# An antibody Fv against a loop of an amino acid decarboxylase

An asparagine, in a loop just past the end of a helix, sat at the center of this site, offering hydrogen bonds through both its side chain and its backbone. The target was an amino acid decarboxylase from Verrucomicrobiota, possibly a single domain of it, and the binder was an antibody Fv. All structures and outcomes here were computed by a predictive model, and none was measured.

Target: MDYGIQLGRRFRALKAWVIWRSLGRQGIMARLREQIRLANLLADWIKTDNRFELAARVSMGVVCFRFVGANEKKLDNLNSELVEQINASGRAYLTQTKLRGRTVMRVGFGNVLTTEGHVRKVWQIIQETASKL

Starting design: VH: EVQLQESGPSLVKPSQTLSLTCSVTGDSITSSRWSWIRKFPGNKLEYMGYIDVVESTSYHPSLKSRISITRDTSKNQYYLQLNSVTTEDTATYYCARRLNEYWGQGTSVTVSS VL: DIVLTQSPATLSVTPGDSVSLSCRASQSVIKYLHWYQQKSHESPRLLIKYATELESGIPSRFSGSGSGTDFTLSINSVETEDFGMYFCQQLAGIRYTFGGGTKLEIK

The predicted pose of the binder on its target:
């Protein structure tokens, strides 16, 4: 991106166009960088709680992880139940999927998870709900 | 049945690097979390860290500057590297799966001049 | 870190006695506590997982109870093969920690 801006020296119509496109691009890239940063922050917190494990590398602002704080034979049902309870609370939204035959939880970063405070609240809700299992 | 077996030197000099191997049979190294744990003289156990399904690692903070856990999927092995050892690192070292339901037999390592 | 305090440090009993081993946590670990047995020159053996769940292949004379901060491993009618070290481990905190152990020895 050309921060130098200079198609033309001054803020005339053409220069305004170029600047406007550049600022839009910068804004989009900044949002994507922040979504990736927030995804990695959640992944770091997950790695520090032994009741959970990452199920895939963080990619494209998505975190996949699994609750593992119970007997292996119970884990698929518990992960589904955890997603359902968290979503029913209305305080966070997770999805579930199968990865290598195992039920895992999925968090996508976007309109809902836009601040570090939101991510921290979601992680707290996940931890609190897991403690009730 | 999952089996784990530690191997490596029994004697390491201070300031050197301790390198241990855990060989795993009965499970794929890529389908679970794998840990290193050590037992000091006097029966104190310390959880050192793990490597997970996606090769992310988590380490005990007191070891974080000198520990490395890696794996080799073609050999179905994972490894401990502990740099700059002192006599306080003398211990029996164990590898273990996931939530420590399977342990290796342990390998005794002495750090001494 | 969550500190686990095991008591007593040593428990001397005769085969046939029933015993209880204590593990207390410095903060709640809910039910995320495991019990291990370790005999001389052997690796730790998981006995009880998640405070109360008996591991497959472990004799029913072993049982676990408790939640939060206070946990007990009970052995009903100790057998000669039960002598050795017993450790608790918590899995609730950022880092796993172990208790200092209880030695079960023949009187």
């Amino acid at each position: 991106m050309d921060y130098g801006i200079q198609l033309g020296r001054r803020f005339r119509a053409l220069k305004a166009w170029v600047i406007w496109r550049s600022l839009g691009r910068q804004g989009i890239m900044a949002r994507l960088r922040e979504q990736i940063r927030l995804a990695n922050l959640l992944a770091d917190w997950i790695k520090t709680d032994n009741r959970f494990e990452l199920a895939a590398r963080v990619s494209m602002g998505v975190v996949c992880f699994r609750f593992v704080g119970a007997n292996e034979k119970k884990l698929d049902n518990l992960n589904s139940e955890l997603v359902e309870q968290i979503n029913a609370s209305g305080r966070a939204y997770l999805t579930q999927t199968k990865l290598r035959g195992r039920t895992v939880m999925r968090v996508g970063f976007g309109n809902v998870l836009t601040t570090e405070g939101h991510v921290r609240k979601v992680w707290q809700i996940i931890q609190e709900t897991a403690s009730k299992l | 049945e999952v089996q784990l077996q530690e191997s490596g030197p029994s004697l390491v000099k201070p300031s050197q690097t301790l390198s241990l191997t855990c060989s795993v049979t009965g499970d794929s190294i890529t389908s679970s979390r794998w840990s290193w744990i050590r037992k000091f003289p006097g029966n104190k156990l310390e959880y050192m860290g793990y490597i997970d399904v996606v090769e992310s690692t988590s380490y005990h903070p007191s070891l974080k500057s000198r520990i490395s856990i890696t794996r080799d999927t073609s050999k179905n092995q994972y490894y401990l590297q502990l740099n700059s050892v002192t006599t306080e690192d003398t211990a029996t070292y164990y590898c273990a799966r996931r939530l420590n339901e399977y342990w290796g037999q342990g390998t005794s390592v002495t750090v001494s001049s | 870190d969550i500190v686990l305090t095991q008591s007593p440090a040593t428990l001397s009993v005769t085969p046939g006695d029933s015993v209880s081993l204590s593990c207390r946590a410095s903060q709640s670990v809910i039910k995320y506590l495991h019990w291990y047995q370790q005999k001389s020159h052997e690796s730790p053996r998981l006995l009880i997982k998640y405070a109360t769940e008996l591991e497959s292949g472990i004799p029913s004379r072993f049982s676990g109870s408790g939640s939060g901060t206070d946990f007990t491993l009970s052995i009903n009618s100790v057998e000669t093969e039960d002598f050795g070290m017993y450790f608790c481990q918590q899995l609730a905190g950022i880092r796993y920690t172990f208790g200092g152990g209880t030695k079960l020895e023949i009187k």

Numbering runs sequentially along each chain and follows no antibody scheme. Binder residues are marked VH or VL, and unmarked residues, such as the central Asn50, belong to the target. Each trial was compared with the baseline, the best design up to that point.

## CDR-H2 and the region from Lys47 to Arg57

Trial 1 made VH E55Y, replacing a glutamate that formed a salt bridge with Arg57. The variant scored below the baseline, and the model could not place it with confidence. Tyrosine has no negative charge to offer the arginine, which probably explained the drop.

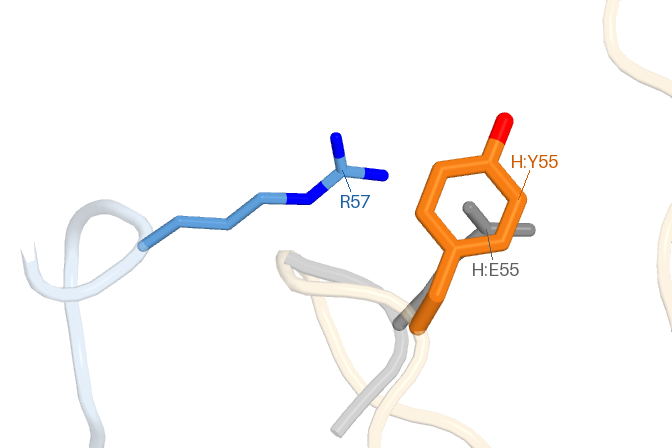
VH E55Y beside Arg57, with the old side chain in gray, the new one in orange and the target in blue. Here and below, any dashes link polar atoms that lie close in one sampled model; the discussion ignores those that don't recur across predictions.

Trial 2 combined VH V54A/S56A/L99F. VH Val54 had packed against Leu54, Ala56 and Arg57, with its backbone hydrogen-bonded to Arg57. VH Ser56 had rested on Lys47, and VH Leu99 in CDR-H3 had grazed Asn50 and Val68. The set was expected to hurt, and it gave no reliable binding geometry. Lost packing in CDR-H2 or crowding by the phenylalanine could have been responsible.

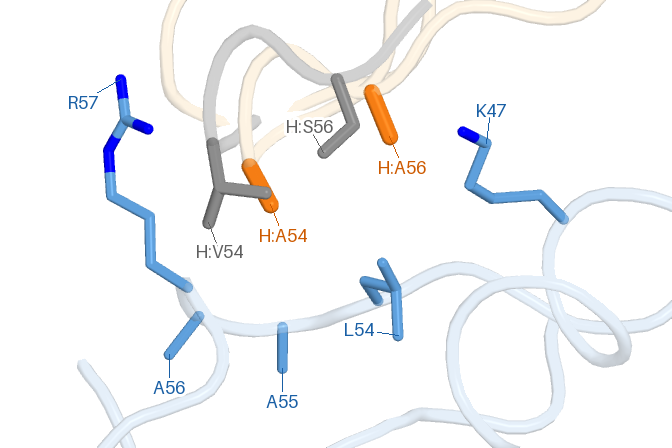
VH V54A/S56A with Lys47, Leu54, Ala55, Ala56 and Arg57.

## CDR-L3, CDR-H3 and their neighbors

Trial 3 made VL A92L, at a CDR-L3 position with no lasting target contact. It came out ahead in the prediction and became the baseline. The leucine packed against Arg51. An arginine's stem is largely nonpolar, and leucine probably covered a surface that alanine was too short to reach.

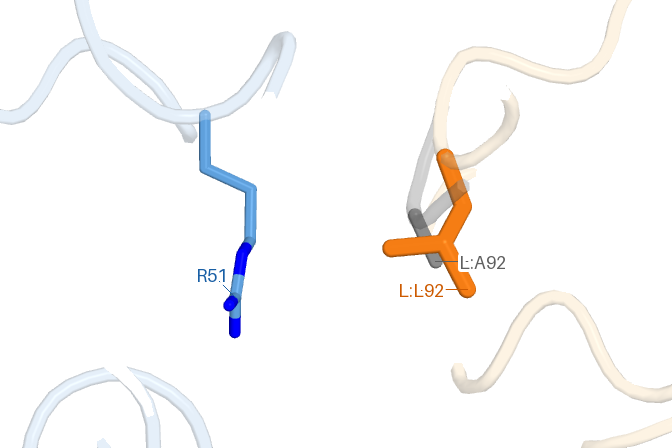
VL A92L next to Arg51.

Trial 4 joined VH V53L/R98S with VL I94T. VH Val53 had brushed Glu53, Leu54 and Ala55, VH Arg98 had hydrogen-bonded to the Val68 backbone, and VL Ile94 had packed on Thr48. The result was expected to be a weaker binder. VH Leu53 gained packing on Glu53, but VH Ser98 lost steady contact, VL Thr94 only skimmed Thr48, and a salt bridge from VH Arg97 to Glu72 disappeared. The losses seemingly outweighed the gain, though no single substitution could be blamed.

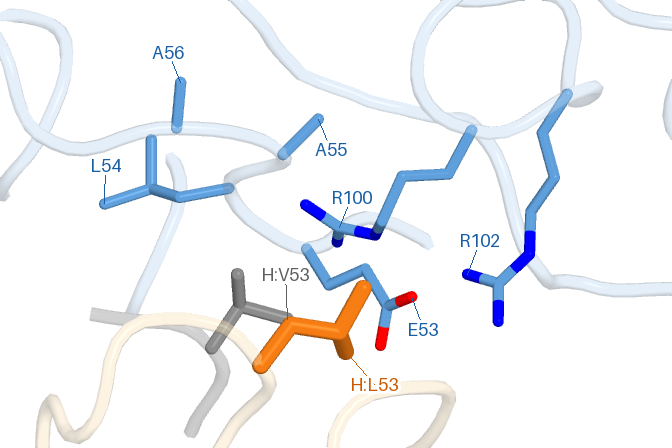
VH V53L with Glu53, Leu54, Ala55, Ala56, Arg100 and Arg102.

Trial 5 made VH R97K. The arginine had paired with Glu72 while lying near the like charge of Arg102. The variant scored level with the baseline and was not kept. Lysine preserved the salt bridge and avoided the close approach to Arg102, so either positive side chain appeared to serve.

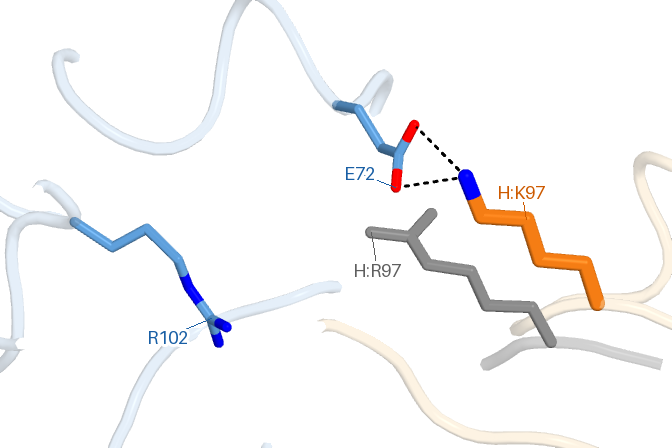
VH R97K with Glu72 and Arg102.

Trial 6 made VL I94S, removing the isoleucine that lay against Thr48. By the model, this design was more likely to bind, and it was carried forward. Serine still packed on Thr48, and VH Arg98 gained packing against Glu72. A small polar residue may have suited this polar helix end better than a bulky hydrocarbon. Threonine had been tried here only alongside other substitutions, so it offered no clean comparison.

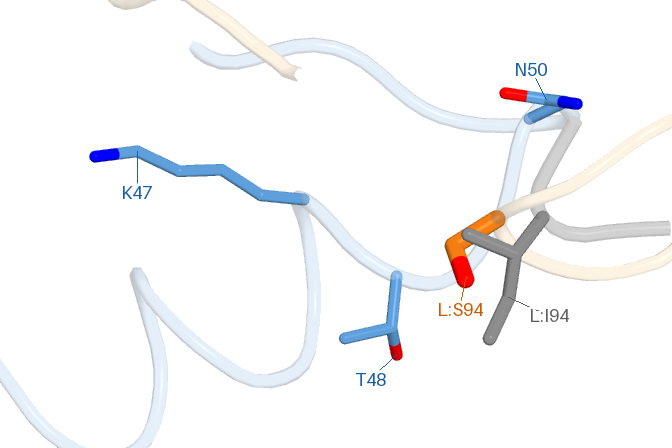
VL I94S with Lys47, Thr48 and Asn50.

Trial 7 paired VH I29V with VL G93I. VH Ile29 had no regular contact with the target, while VL Gly93 hydrogen-bonded to Asn50 through its backbone. The prediction was essentially unchanged, and the baseline stayed. VH Val29 also stood clear of the target, and VL Ile93 kept the backbone bond. VL Lys49 and VL Glu53 picked up hydrogen bonds to Asn71 as VH Arg98 lost its packing on Glu72, changes that may have offset each other.

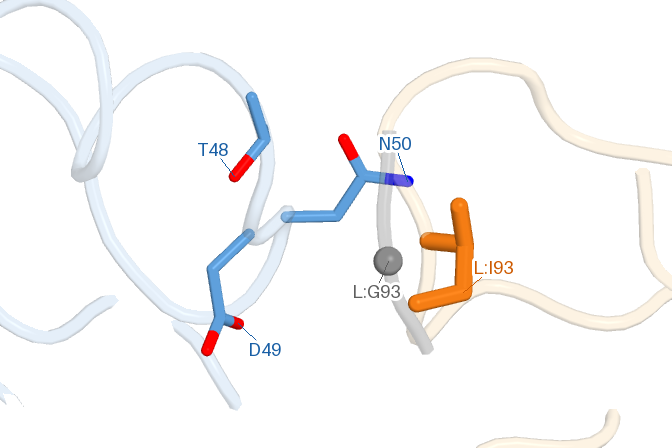
VL G93I with Thr48, Asp49 and Asn50.

## The CDR1 loops on either side of Asn50

Trial 8 made VL Y32L, at a CDR-L1 tyrosine that packed against both Arg51 and Gly69. It came out far behind in the prediction, and its position on the target became uncertain. A flat ring can lie along an arginine and against the exposed backbone of a glycine. The shorter, branched leucine probably could not span these two target loops.

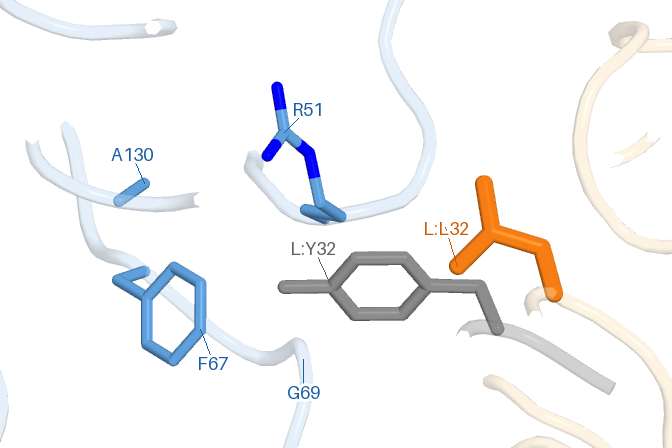
VL Y32L with Arg51, Phe67, Gly69 and Ala130.

Trial 9 made VH R33F in CDR-H1, where the arginine had hydrogen-bonded to the backbone of Asn50 and Phe52. The variant scored far below the baseline, and the model settled on no convincing complex. Phenylalanine has no side-chain donors, so it would probably have left those backbone carbonyls without a partner.

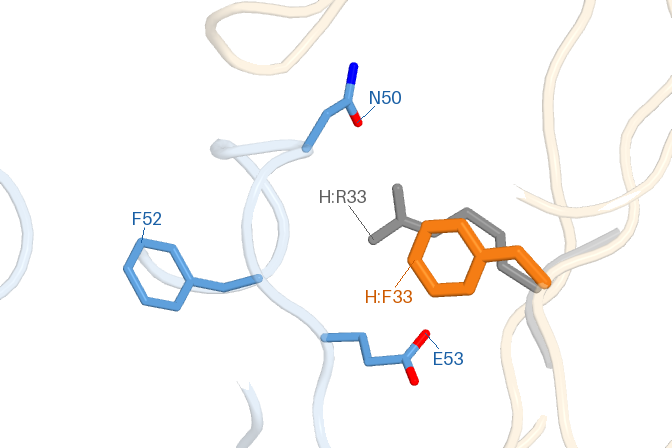
VH R33F, overlaid on the earlier design's pose, with Asn50, Phe52 and Glu53.

## Around the Asn50 and Gly69 loops

Trial 10 combined VH S58L with VL G93I/Y96L. VH Ser58 had made no steady contact, VL Gly93 had its backbone bond to Asn50, and VL Tyr96 had packed on Asn50. This design was expected to be a much stronger binder and became the baseline.

VH Leu58 lightly touched Lys47, VL Ile93 only grazed Thr48 and Asn50, and VL Leu96 kept the packing on Asn50. The larger changes were nearby. The backbones of VL Leu91 and VL Leu92 gained hydrogen bonds to Asn50, and VL Ser94 gained one to the Lys47 backbone. Meanwhile, CDR-H3 lost its salt bridge and packing with Glu72 and a bond to the Ala70 backbone. CDR-L3 had apparently settled more closely around Asn50. The smaller residue at VL 96 may have made room, but its effect was not isolated.

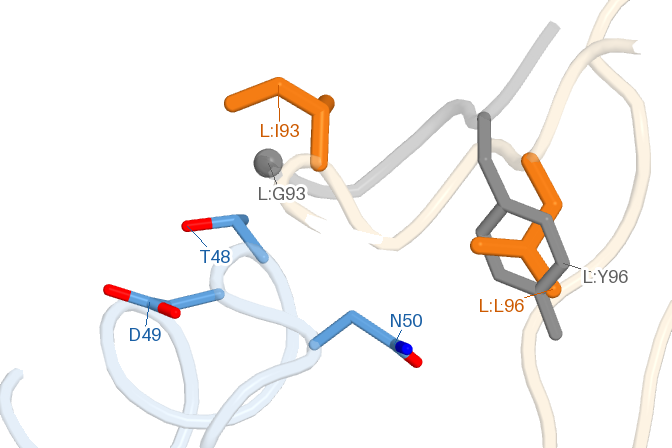
VL G93I/Y96L with Thr48, Asp49 and Asn50.

Trial 11 made VL Y50L in CDR-L2. The tyrosine had packed on Gly69 and Ala70 and hydrogen-bonded to the Ala70 backbone. The substitution was expected neither to help nor to hurt, and it was dropped. Leucine made only faint contact with that loop. However, VH Arg98 bonded to the Ala70 backbone, VH Arg33 bonded to the Asn50 backbone, and VH Leu58 packed on Lys47, perhaps in compensation.

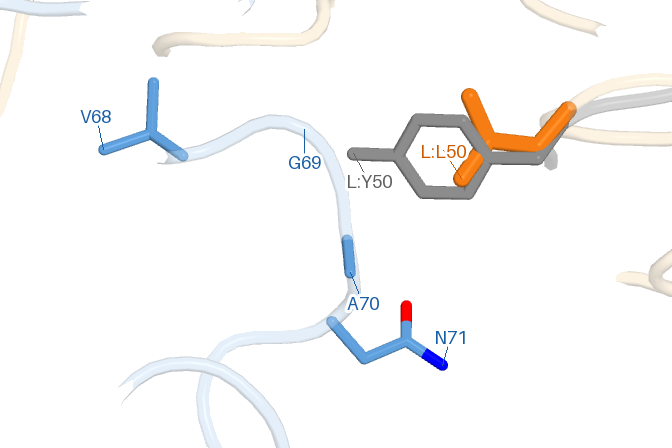
VL Y50L with Val68, Gly69, Ala70 and Asn71.

Trial 12 combined VH R33H/T57D with VL K31M. VH Arg33 had hydrogen-bonded to Asn50 and the Phe52 backbone, while VH Thr57 had brushed Lys47 and VL Lys31 had brushed Leu133. The variant was less likely to bind, by the model. VH His33 bonded to and packed on Glu53 instead, VH Asp57 remained marginal at Lys47, and VL Met31 skimmed Gly69. Losing the arginine's bonds was a plausible cause, consistent with trial 9, although the other substitutions may have contributed.

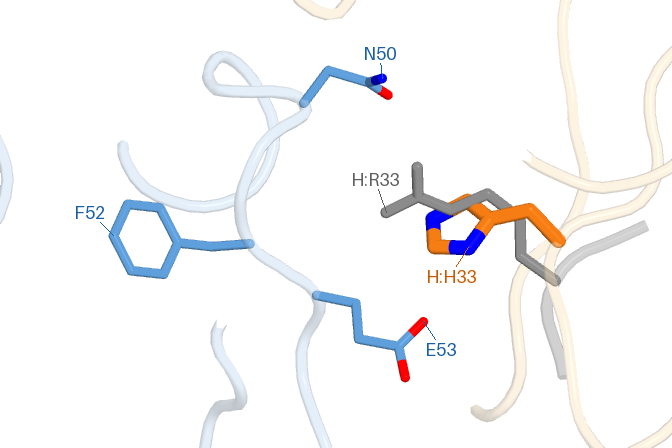
VH R33H with Asn50, Phe52 and Glu53.

Trial 13 made VL L92I. The leucine had packed on Arg51 and shared a backbone-to-backbone hydrogen bond with Asn50. The two designs scored about alike, so leucine stayed. Isoleucine reproduced both interactions, suggesting that nonpolar bulk mattered more here than the branching pattern.

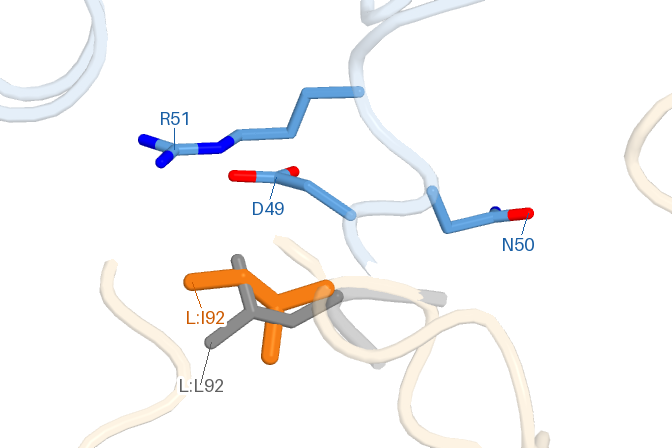
VL L92I with Asp49, Asn50 and Arg51.

Trial 14 paired VH L99N with VL L91A. VH Leu99 had grazed Asn50 and Val68, and VL Leu91 had bonded to Asn50 through its backbone. The pair came out ahead in the prediction and was adopted. VL Ala91 kept the backbone bond, and VH Asn99 just touched Val68. VH Arg33 gained a bond to the Asn50 backbone, along with packing and a salt bridge at Glu53. Trimming nonpolar bulk may have let that arginine seat better, but the two substitutions could not be separated.

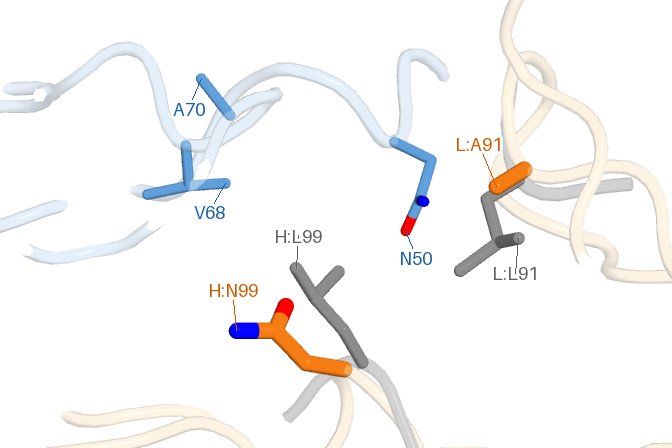
VH L99N and VL L91A with Asn50, Val68 and Ala70.

Trial 15 joined VH S56G with VL Y50W. The serine had packed on and hydrogen-bonded to Lys47, and the tyrosine still lay on Gly69 and Ala70, bonded to the Ala70 backbone. The variant tied with the baseline in the prediction and was not retained. VH Gly56 nearly lost touch with Lys47, while VL Trp50 covered Gly69, Ala70 and Asn71 and bonded to the Gly69 backbone. The changes may have cancelled, or both positions may simply have been tolerant.

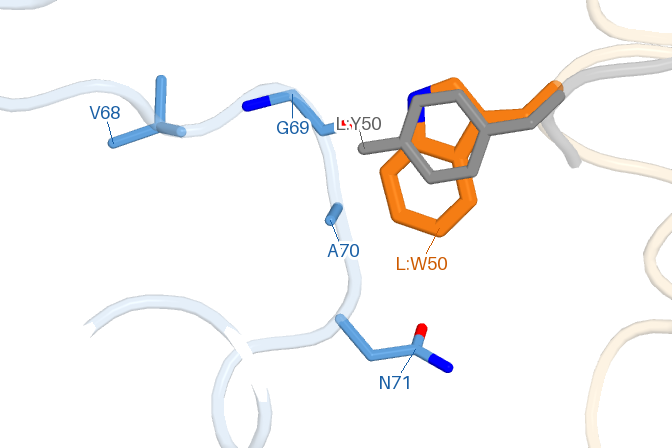
VL Y50W with Val68, Gly69, Ala70 and Asn71.

## The whole interface

The best design came from trial 14 and carried VH S58L/L99N and VL L91A/A92L/G93I/I94S/Y96L. It scored far above the starting design, and its interface was predicted with confidence.

Final design: VH: EVQLQESGPSLVKPSQTLSLTCSVTGDSITSSRWSWIRKFPGNKLEYMGYIDVVESTLYHPSLKSRISITRDTSKNQYYLQLNSVTTEDTATYYCARRNNEYWGQGTSVTVSS VL: DIVLTQSPATLSVTPGDSVSLSCRASQSVIKYLHWYQQKSHESPRLLIKYATELESGIPSRFSGSGSGTDFTLSINSVETEDFGMYFCQQALISRLTFGGGTKLEIK

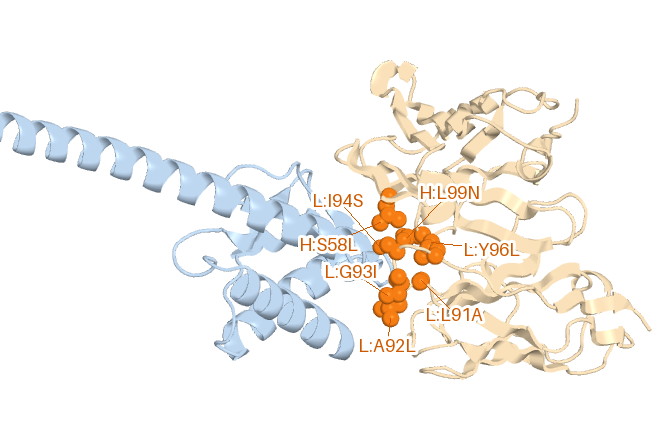
The final complex, with the target in pale blue, the binder in pale orange and the side chains that differ from the start as orange spheres.

The predictions favored a binder that surrounded the Lys47 to Glu53 stretch with hydrogen bonds and covered Arg51. The clearest preferences were arginine at VH 33, reaching the Asn50 and Phe52 backbone and Glu53, and tyrosine at VL 32, spanning Arg51 and Gly69. In CDR-L3, the model favored leucine or isoleucine at VL 92 against Arg51, and a small polar serine at VL 94, which ended up bonded to the backbone from Lys47 to Asn50. Smaller residues at VL 91, VL 96 and VH 99 accompanied gains, but only in combinations.

At the edge, Arg57 appeared to want an acidic partner at VH 55, with VH Val54 packed alongside, though that valine was never tested alone. VL 50 accepted leucine, and VH 97 accepted lysine. The substitutions to avoid, by these predictions, were those that removed the donors at VH 33, the ring at VL 32 or the charge at VH 55.